Student: The target is a stress-response A/B barrel domain-containing protein: MNTPGSIVHVVMTQWRADAPSEAFAEIKAIIGRFQAEIPGIVSVVEGASVSTEGLESGFEWALVVTFESKAARDGYLDHPTHLPVAALIGKWAERVVVFDLSA

The starting binder is a nanobody: EVQLVESGGGLVQPGGSLRLSCAASGRTLSALANAWYRQAPGKGRELVAGINIDDETDYADSVKGRFTISRDNAKNTLYLQMNSLRPEDTAVYYCAAGHPYIFGLGGARASDFQYWGQGTLVTVSS

Predicted complex (target, then binder):
């Protein structure tokens, strides 16, 4: 799982107040296809915060994708299965942070 | 490594046309928000036109109806077709690309774009 060169790609969002539930459903459905359709994904997790510490700073949702390599992460960024999720996040998120780390 | 290279600038008479190109490497432009900015002498950079990863476009009011932004995905190239050019269009034109999570190009700021070309000069004069 955590081999040399693995990349953990973390996305967090705060949604616009007018974001429709249909957008969330569509994002979830497409992410469900990530591992089958995008080469080099080790794992995909998404969901709302379940933290009890109250330190989310307004962020509500996260996507965490673990890639086996930097090359796999780079291919994902341009992959046609990923692009609709990027567009939906861009349309409906009030704020987005992206943080990649080596694991 | 992402590189953006503009071309197509030059000297043109008022009322003329130019087509600017921006060849990209290192990333696919359709996976990014793309924009043209310009900087006139003594002024800051201003947004001219943008195209988002979902193909939504936006234009500065001063260029609407005269300029058209487009993208050729096969060539990984962004274009700006400039018609009915005026002396006030004189500027260095910059290609810019940013993370696909940039909200609507009407709200995007220059600081939201991570990649910039070196610029191409457009001069509109008699």
């Amino acid at each position: 799982m955590n081999t040399p060169g693995s990349i953990v790609h973390v996305v967090m969002t705060q949604w616009r107040a007018d974001a429709p539930s249909e957008a969330f459903a569509e994002i979830k459905a497409i992410i469900g296809r990530f591992q089958a359709e995008i080469p080099g994904i080790v794992s995909v997790v998404e969901g709302a915060s379940v933290s009890t510490e109250g330190l989310e700073s307004g962020f509500e949702w996260a996507l965490v994708v673990t890639f086996e390599s930097k090359a796999a992460r780079d291919g994902y960024l341009d992959h046609p299965t990923h692009l609709p999720v990027a567009a939906l996040i861009g349309k409906w998120a009030e704020r987005v942070v992206v943080f990649d780390l080596s694991a | 490594e992402v590189q953006l290279v503009e071309s197509g600038g030059g000297l043109v008479q008022p009322g003329g046309s130019l087509r600017l190109s921006c060849a990209a490497s290192g990333r696919t432009l359709s996976a990014l928000a793309n924009a043209w900015y310009r900087q006139a002498p003594g002024k800051g950079r201003e947004l001219v036109a943008g195209i988002n990863i979902d193909d939504e476009t936006d234009y500065a009011d001063s260029v609407k109806g005269r300029f058209t932004i487009s993208r050729d995905n096969a060539k990984n190239t962004l274009y700006l077709q400039m018609n009915s050019l005026r002396p006030e269009d004189t500027a260095v034109y910059y290609c810019a690309a940013g993370h696909p999570y940039i909200f609507g190009l009407g709200g995007a700021r220059a600081s939201d774009f991570q990649y910039w070309g070196q610029g191409t000069l457009v001069t509109v004069s008699s």

Where do they meet?

Tutor: Mainly along a helical stretch of the target, from Leu77 onward, and a neighbouring strand. The binder's CDR1 loop meets target Asp78, while CDR2 and CDR3 cover a largely nonpolar patch around target Ala86. Numbering is sequential along each chain, with no antibody scheme. All structures and binding outcomes here are computed predictions, not measurements.

Student: Take p.Ile53Tyr and p.Glu56Arg in CDR2, with p.Ala108Leu in CDR3. Only Ile53 has steady contacts, with target Ala86 and Ala87. Stronger or weaker binding?

Tutor: Weaker than the start, the prediction says. No reliable pose emerges, and no single replacement can be blamed.

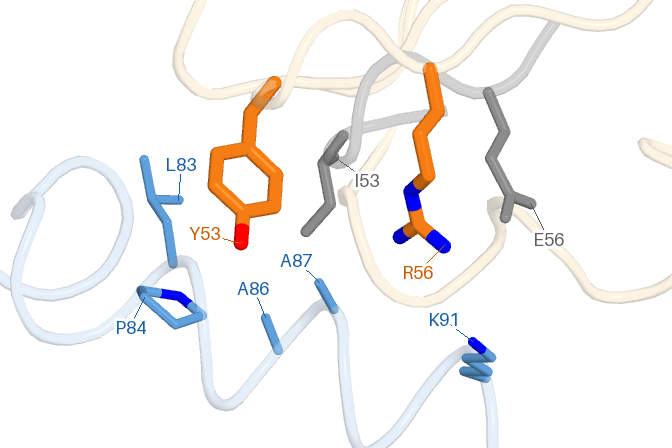
Binder p.Ile53Tyr and p.Glu56Arg near target Ala86 and Ala87, with old side chains gray, new ones orange and target residues blue. Each close-up shows one of several predicted models, with close polar atoms joined by dashes; the description keeps to bonds found in a majority of the models.

Student: CDR3's Tyr101 rests against target Ala86, Ile89, Val96 and Val98. Does p.Tyr101Ser favour or disfavour binding?

Tutor: It disfavours predicted binding. The pose is uncertain, but serine is probably too small and polar to cover that hydrophobic patch.

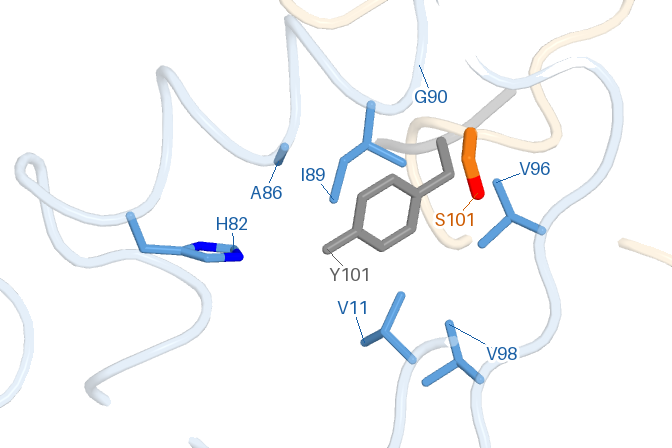
Binder p.Tyr101Ser near target Ala86, Ile89, Val96 and Val98.

Student: CDR3's Phe103 touches target Gly90, Ala93 and Glu94. Does the p.Phe103Tyr mutant bind more tightly than the start?

Tutor: Yes, it is predicted to, and it becomes the running best. Tyr103 lies against target Gly90 and Lys91, and binder Ala31 gains target Leu83. The added hydroxyl may suit the more polar surroundings of the lysine.

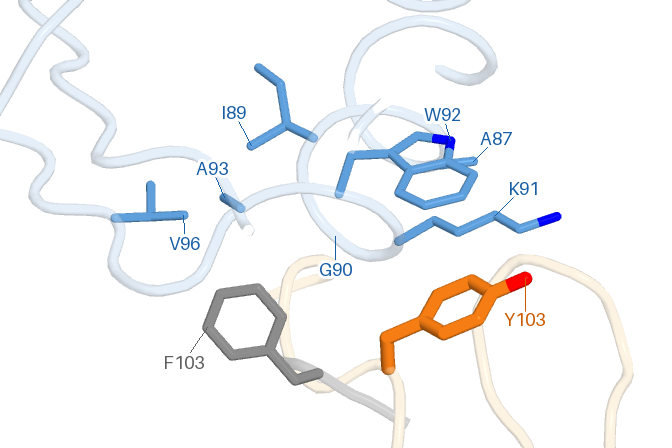
Binder p.Phe103Tyr near target Gly90, Lys91 and Ala93.

Student: Binder Tyr101 now touches target Ala86, Ile89, Gly90 and Val96. Briefly, p.Tyr101Ile and binding?

Tutor: It greatly impairs predicted binding, leaving no dependable pose. Hydrophobicity alone seems insufficient: like serine, isoleucine lacks tyrosine's broad ring and reach.

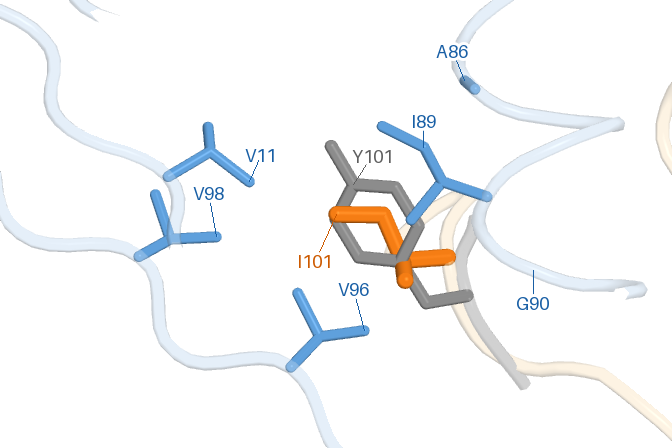
Binder p.Tyr101Ile near target Ala86, Ile89 and Val96.

Student: CDR1's Ala31 sits against target Asp78 and Leu83. What's the verdict on p.Ala31Tyr?

Tutor: Unfavourable, with weaker computed binding. The mutant cannot be placed with confidence; perhaps a ring overfills a space suited to a methyl group.

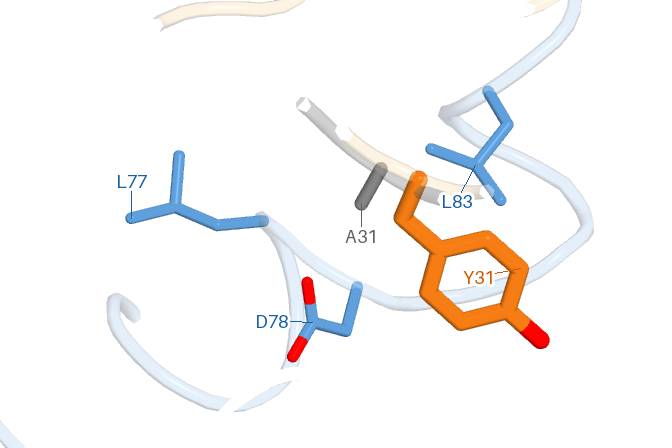
Binder p.Ala31Tyr near target Leu77, Asp78 and Leu83.

Student: CDR3's Ala110 has no lasting target contact. Is binding stronger or weaker with p.Ala110Glu?

Tutor: Neither; it is predicted about equal, so alanine stays. Binder Ile53 gains target Ala86, but the glutamate finds no steady partner, which may explain the indifference.

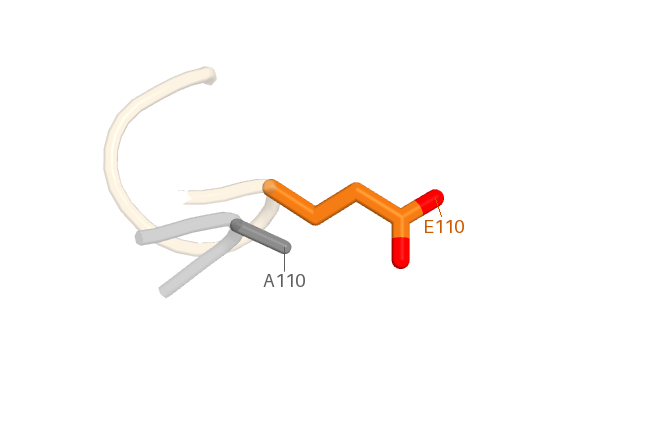
Binder p.Ala110Glu, with no target residue close enough to draw.

Student: Consider p.Thr28Lys and p.Ser30Val in CDR1, with p.Gly106Arg in CDR3. Only Thr28 engages the target, touching Asp78 and hydrogen bonding to it, partly through backbone. Do they favour binding?

Tutor: They do in the prediction, and all join the running best. Lys28 keeps the packing and backbone bond to target Asp78 but loses threonine's other hydrogen bonding. Val30 grazes target Leu83, which binder Ala31 releases, and Arg106 has no steady contact. Positive charge near the aspartate may help, but no replacement can be credited alone.

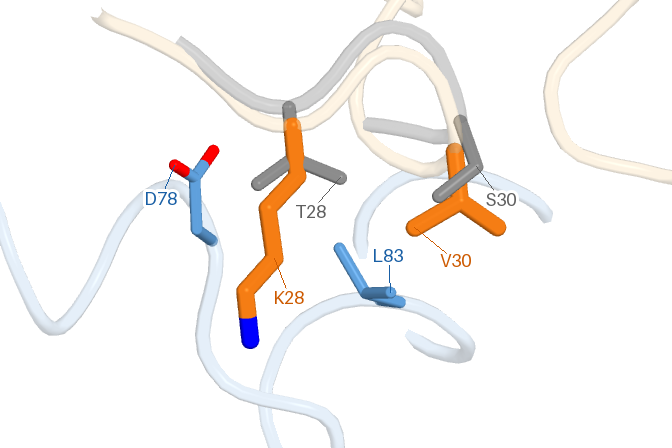
Binder p.Thr28Lys and p.Ser30Val near target Asp78 and Leu83.

Student: Binder Ile53 now touches target Leu83 and Ala87, Asp54 brushes target Ala87, and Tyr103 meets target Gly90 and Lys91. With p.Ile53Tyr, p.Asp54Phe and p.Tyr103Phe together, is binding tighter than in the running best?

Tutor: No, it is modelled as less tight, and the pose shifts. Both new CDR2 rings touch target Pro84 and Ala87, with Tyr53 also on target Leu83 and Phe54 on target Leu88. Phe103 only skims target Gly90. Binder Ala31 regains target Leu83, Glu56 forms a salt bridge with target Lys91, and Tyr101 hydrogen bonds to target His82. However, target Asp78 loses its packing with binder Arg27 and Lys28, and its backbone bond with the latter. Those losses may outweigh the gains.

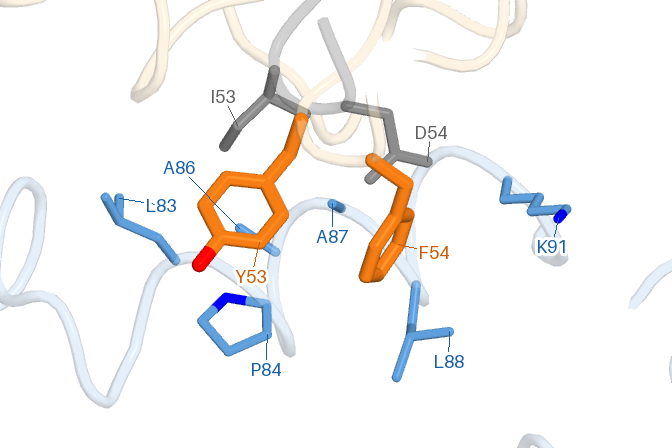
Binder p.Ile53Tyr and p.Asp54Phe near target Leu83, Pro84, Ala87 and Leu88.

Student: Briefly, what does p.Tyr103Phe do alone, given that tyrosine's contacts with target Gly90 and Lys91?

Tutor: It impairs predicted binding. Phenylalanine keeps no steady contact, suggesting that the hydroxyl helps seat the ring.

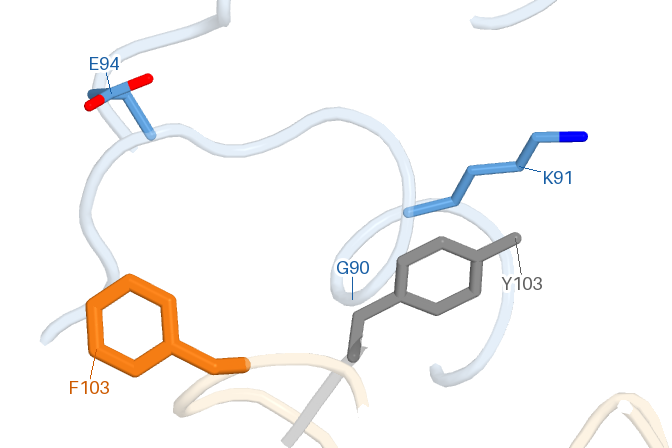
Binder p.Tyr103Phe near target Gly90, Lys91 and Glu94.

Student: And the verdict on p.Tyr103Thr, at that same contact with target Gly90 and Lys91?

Tutor: Unfavourable: expected binding weakens. Threonine scarcely reaches target Gly90, so a hydroxyl on a short side chain appears insufficient.

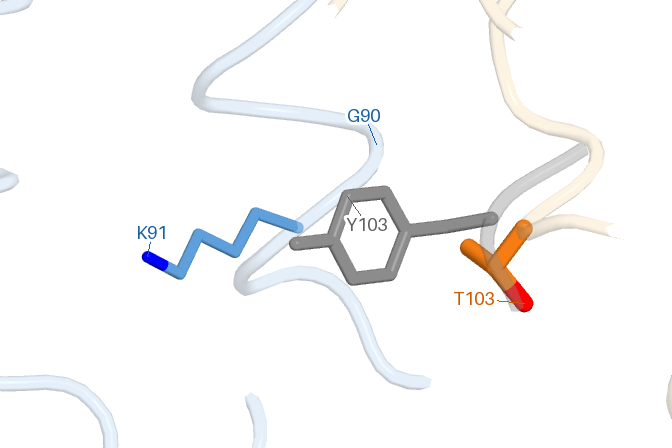
Binder p.Tyr103Thr near target Gly90 and Lys91.

Student: CDR2's Asp58 has no steady partner on the target. Stronger or weaker with p.Asp58Tyr?

Tutor: Stronger, as computed, making this the running best. Tyr58 has no steady partner either, though binder Ile53 gains target Ala86. The effect may be indirect; the contacts don't settle why.

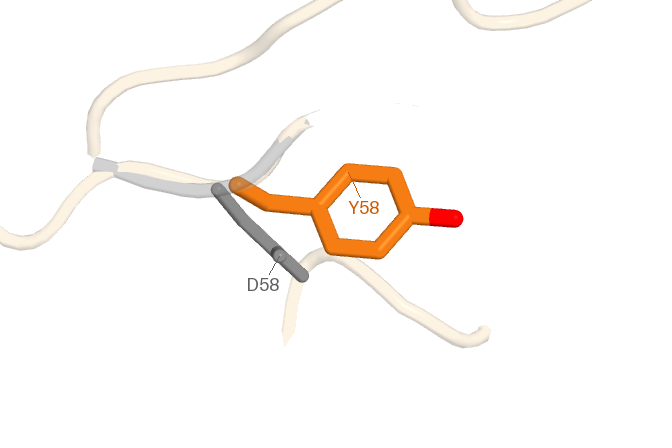
Binder p.Asp58Tyr, with no target residue close enough to draw.

Student: In this background, binder Tyr103 still meets target Gly90 and Lys91. Does p.Tyr103Phe favour or disfavour binding here?

Tutor: It again disfavours modelled binding. The ring loses its steady contacts, and a new one between binder Leu105 and target Ala93 apparently cannot compensate.

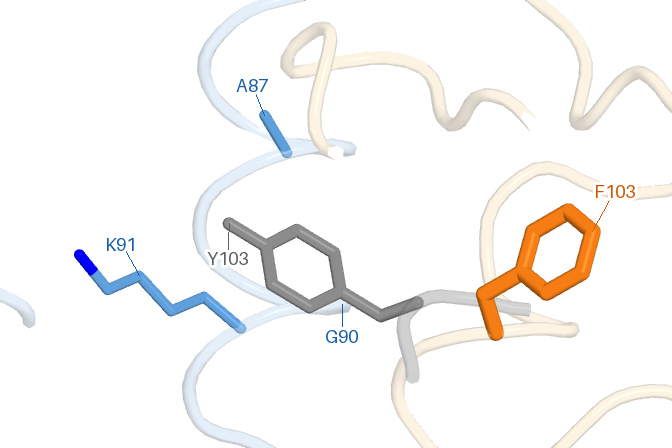
Binder p.Tyr103Phe near target Ala87, Gly90 and Lys91.

Student: CDR2's Asp54 only brushes target Ala87 and Lys91. Does the p.Asp54Ile mutant bind more tightly than the running best?

Tutor: No, far less tightly by prediction. Isoleucine just grazes target Ala87. Losing a negative charge near target Lys91 or disturbing the loop could matter, but such light contacts hardly explain so large a drop.

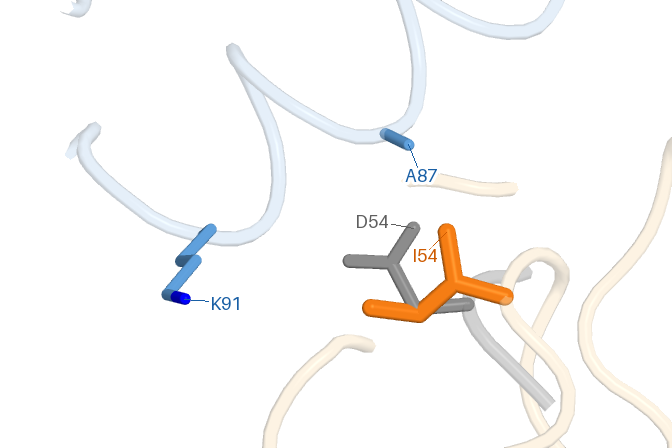
Binder p.Asp54Ile near target Ala87 and Lys91.

Student: CDR1's Arg27 lies against target Leu77 and Asp78, forming a salt bridge with the latter. Briefly, p.Arg27Tyr and binding?

Tutor: It severely impairs computed binding, with no trustworthy pose. Tyrosine is neutral, so the missing salt bridge is a likely contributor.

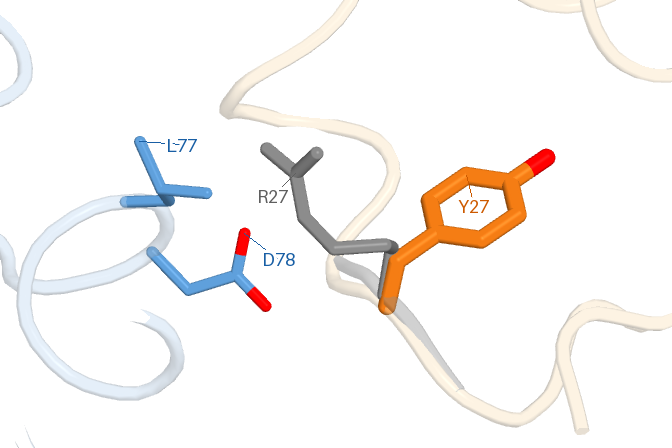
Binder p.Arg27Tyr, laid onto the earlier design's pose, near target Leu77 and Asp78.

Student: What's the verdict on p.Arg27Lys, at the same contact with target Leu77 and Asp78?

Tutor: Very unfavourable, with far weaker predicted binding and an unresolved pose. Charge alone seems insufficient; arginine's reach and flat, hydrogen-bonding guanidinium group probably matter too.

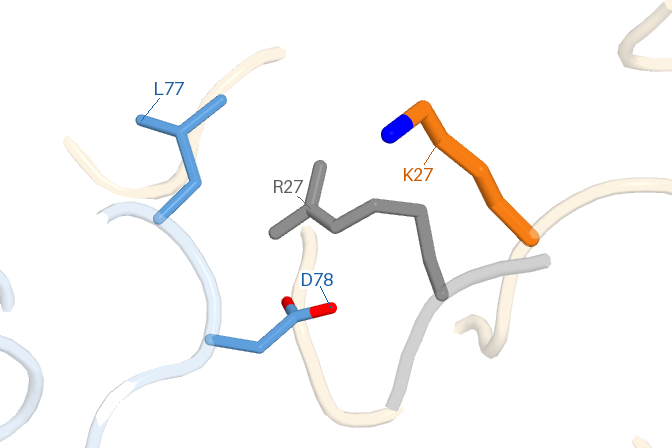
Binder p.Arg27Lys near target Leu77 and Asp78.

Student: Back to binder Tyr103, on target Gly90 and Lys91. Stronger or weaker with p.Tyr103Val?

Tutor: Far weaker in the prediction. Valine holds no steady contact, and binder Ile53 and Pro100 lose target Ala86. Binder Tyr101 gains target Val98, and Leu105 gains target Ala93 and Glu94, suggesting that CDR3 settles differently around the short side chain.

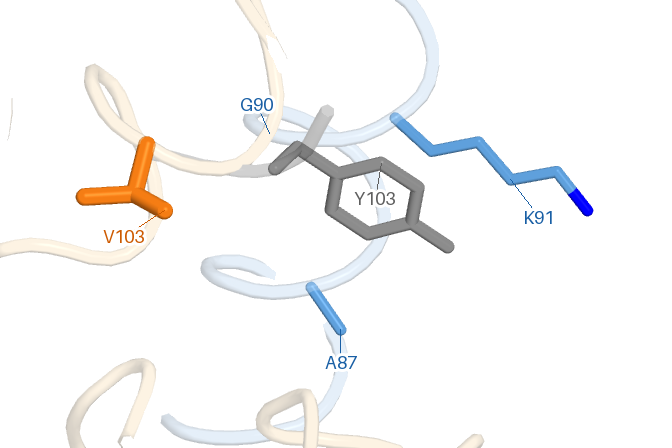
Binder p.Tyr103Val near target Ala87, Gly90 and Lys91.

Student: Does p.Tyr103Trp favour binding, where tyrosine meets target Gly90 and Lys91?

Tutor: It strongly disfavours modelled binding. Tryptophan only skims target Gly90, and binder Ile53 trades target Ala86 for Leu83. The larger ring probably cannot sit as tyrosine does.

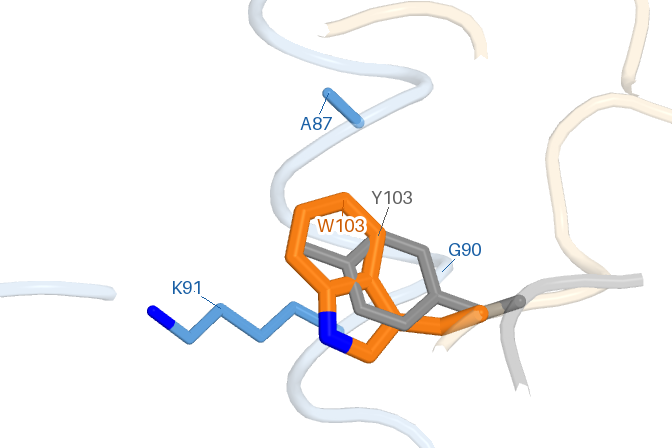
Binder p.Tyr103Trp near target Ala87, Gly90 and Lys91.

Student: Which design ranks best overall?

Tutor: The one carrying p.Thr28Lys, p.Ser30Val, p.Asp58Tyr, p.Phe103Tyr and p.Gly106Arg. It has a confidently modelled interface and far better predicted binding than the start: EVQLVESGGGLVQPGGSLRLSCAASGRKLVALANAWYRQAPGKGRELVAGINIDDETYYADSVKGRFTISRDNAKNTLYLQMNSLRPEDTAVYYCAAGHPYIYGLRGARASDFQYWGQGTLVTVSS

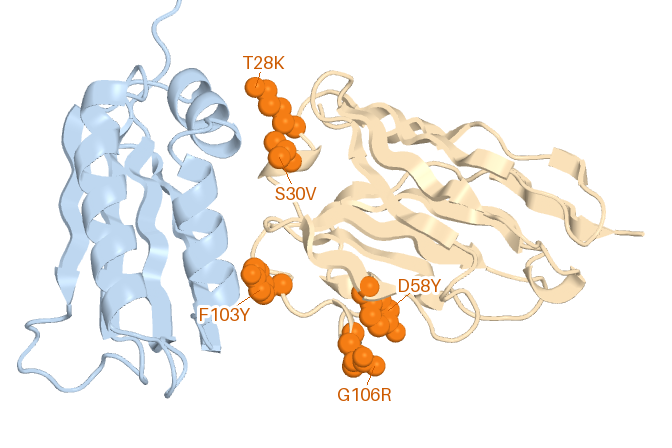
The final complex, with the target pale blue, the binder pale orange and side chains that differ from the start as orange spheres.

Student: So what does this target want from a binder?

Tutor: The predictions favour a polar anchor beside a nonpolar patch. At target Asp78, that means binder Arg27 for the salt bridge, a backbone hydrogen bond at position 28, and small Ala31. Binder Ile53 and Pro100 cover target Ala86, while aromatic Tyr101 extends to target Ile89 and Val96. Against target Gly90 and Lys91, binder Tyr103 beats every alternative tried, apparently needing both ring and hydroxyl. Binder Asp54 and Tyr58 are also favoured, despite little or no direct contact.

The predictions argue against shrinking binder Tyr101 or Tyr103, adding a bulky ring at position 31, or gaining CDR2 contacts at the expense of CDR1. Even close substitutes, lysine at position 27 and phenylalanine at 103, are best avoided.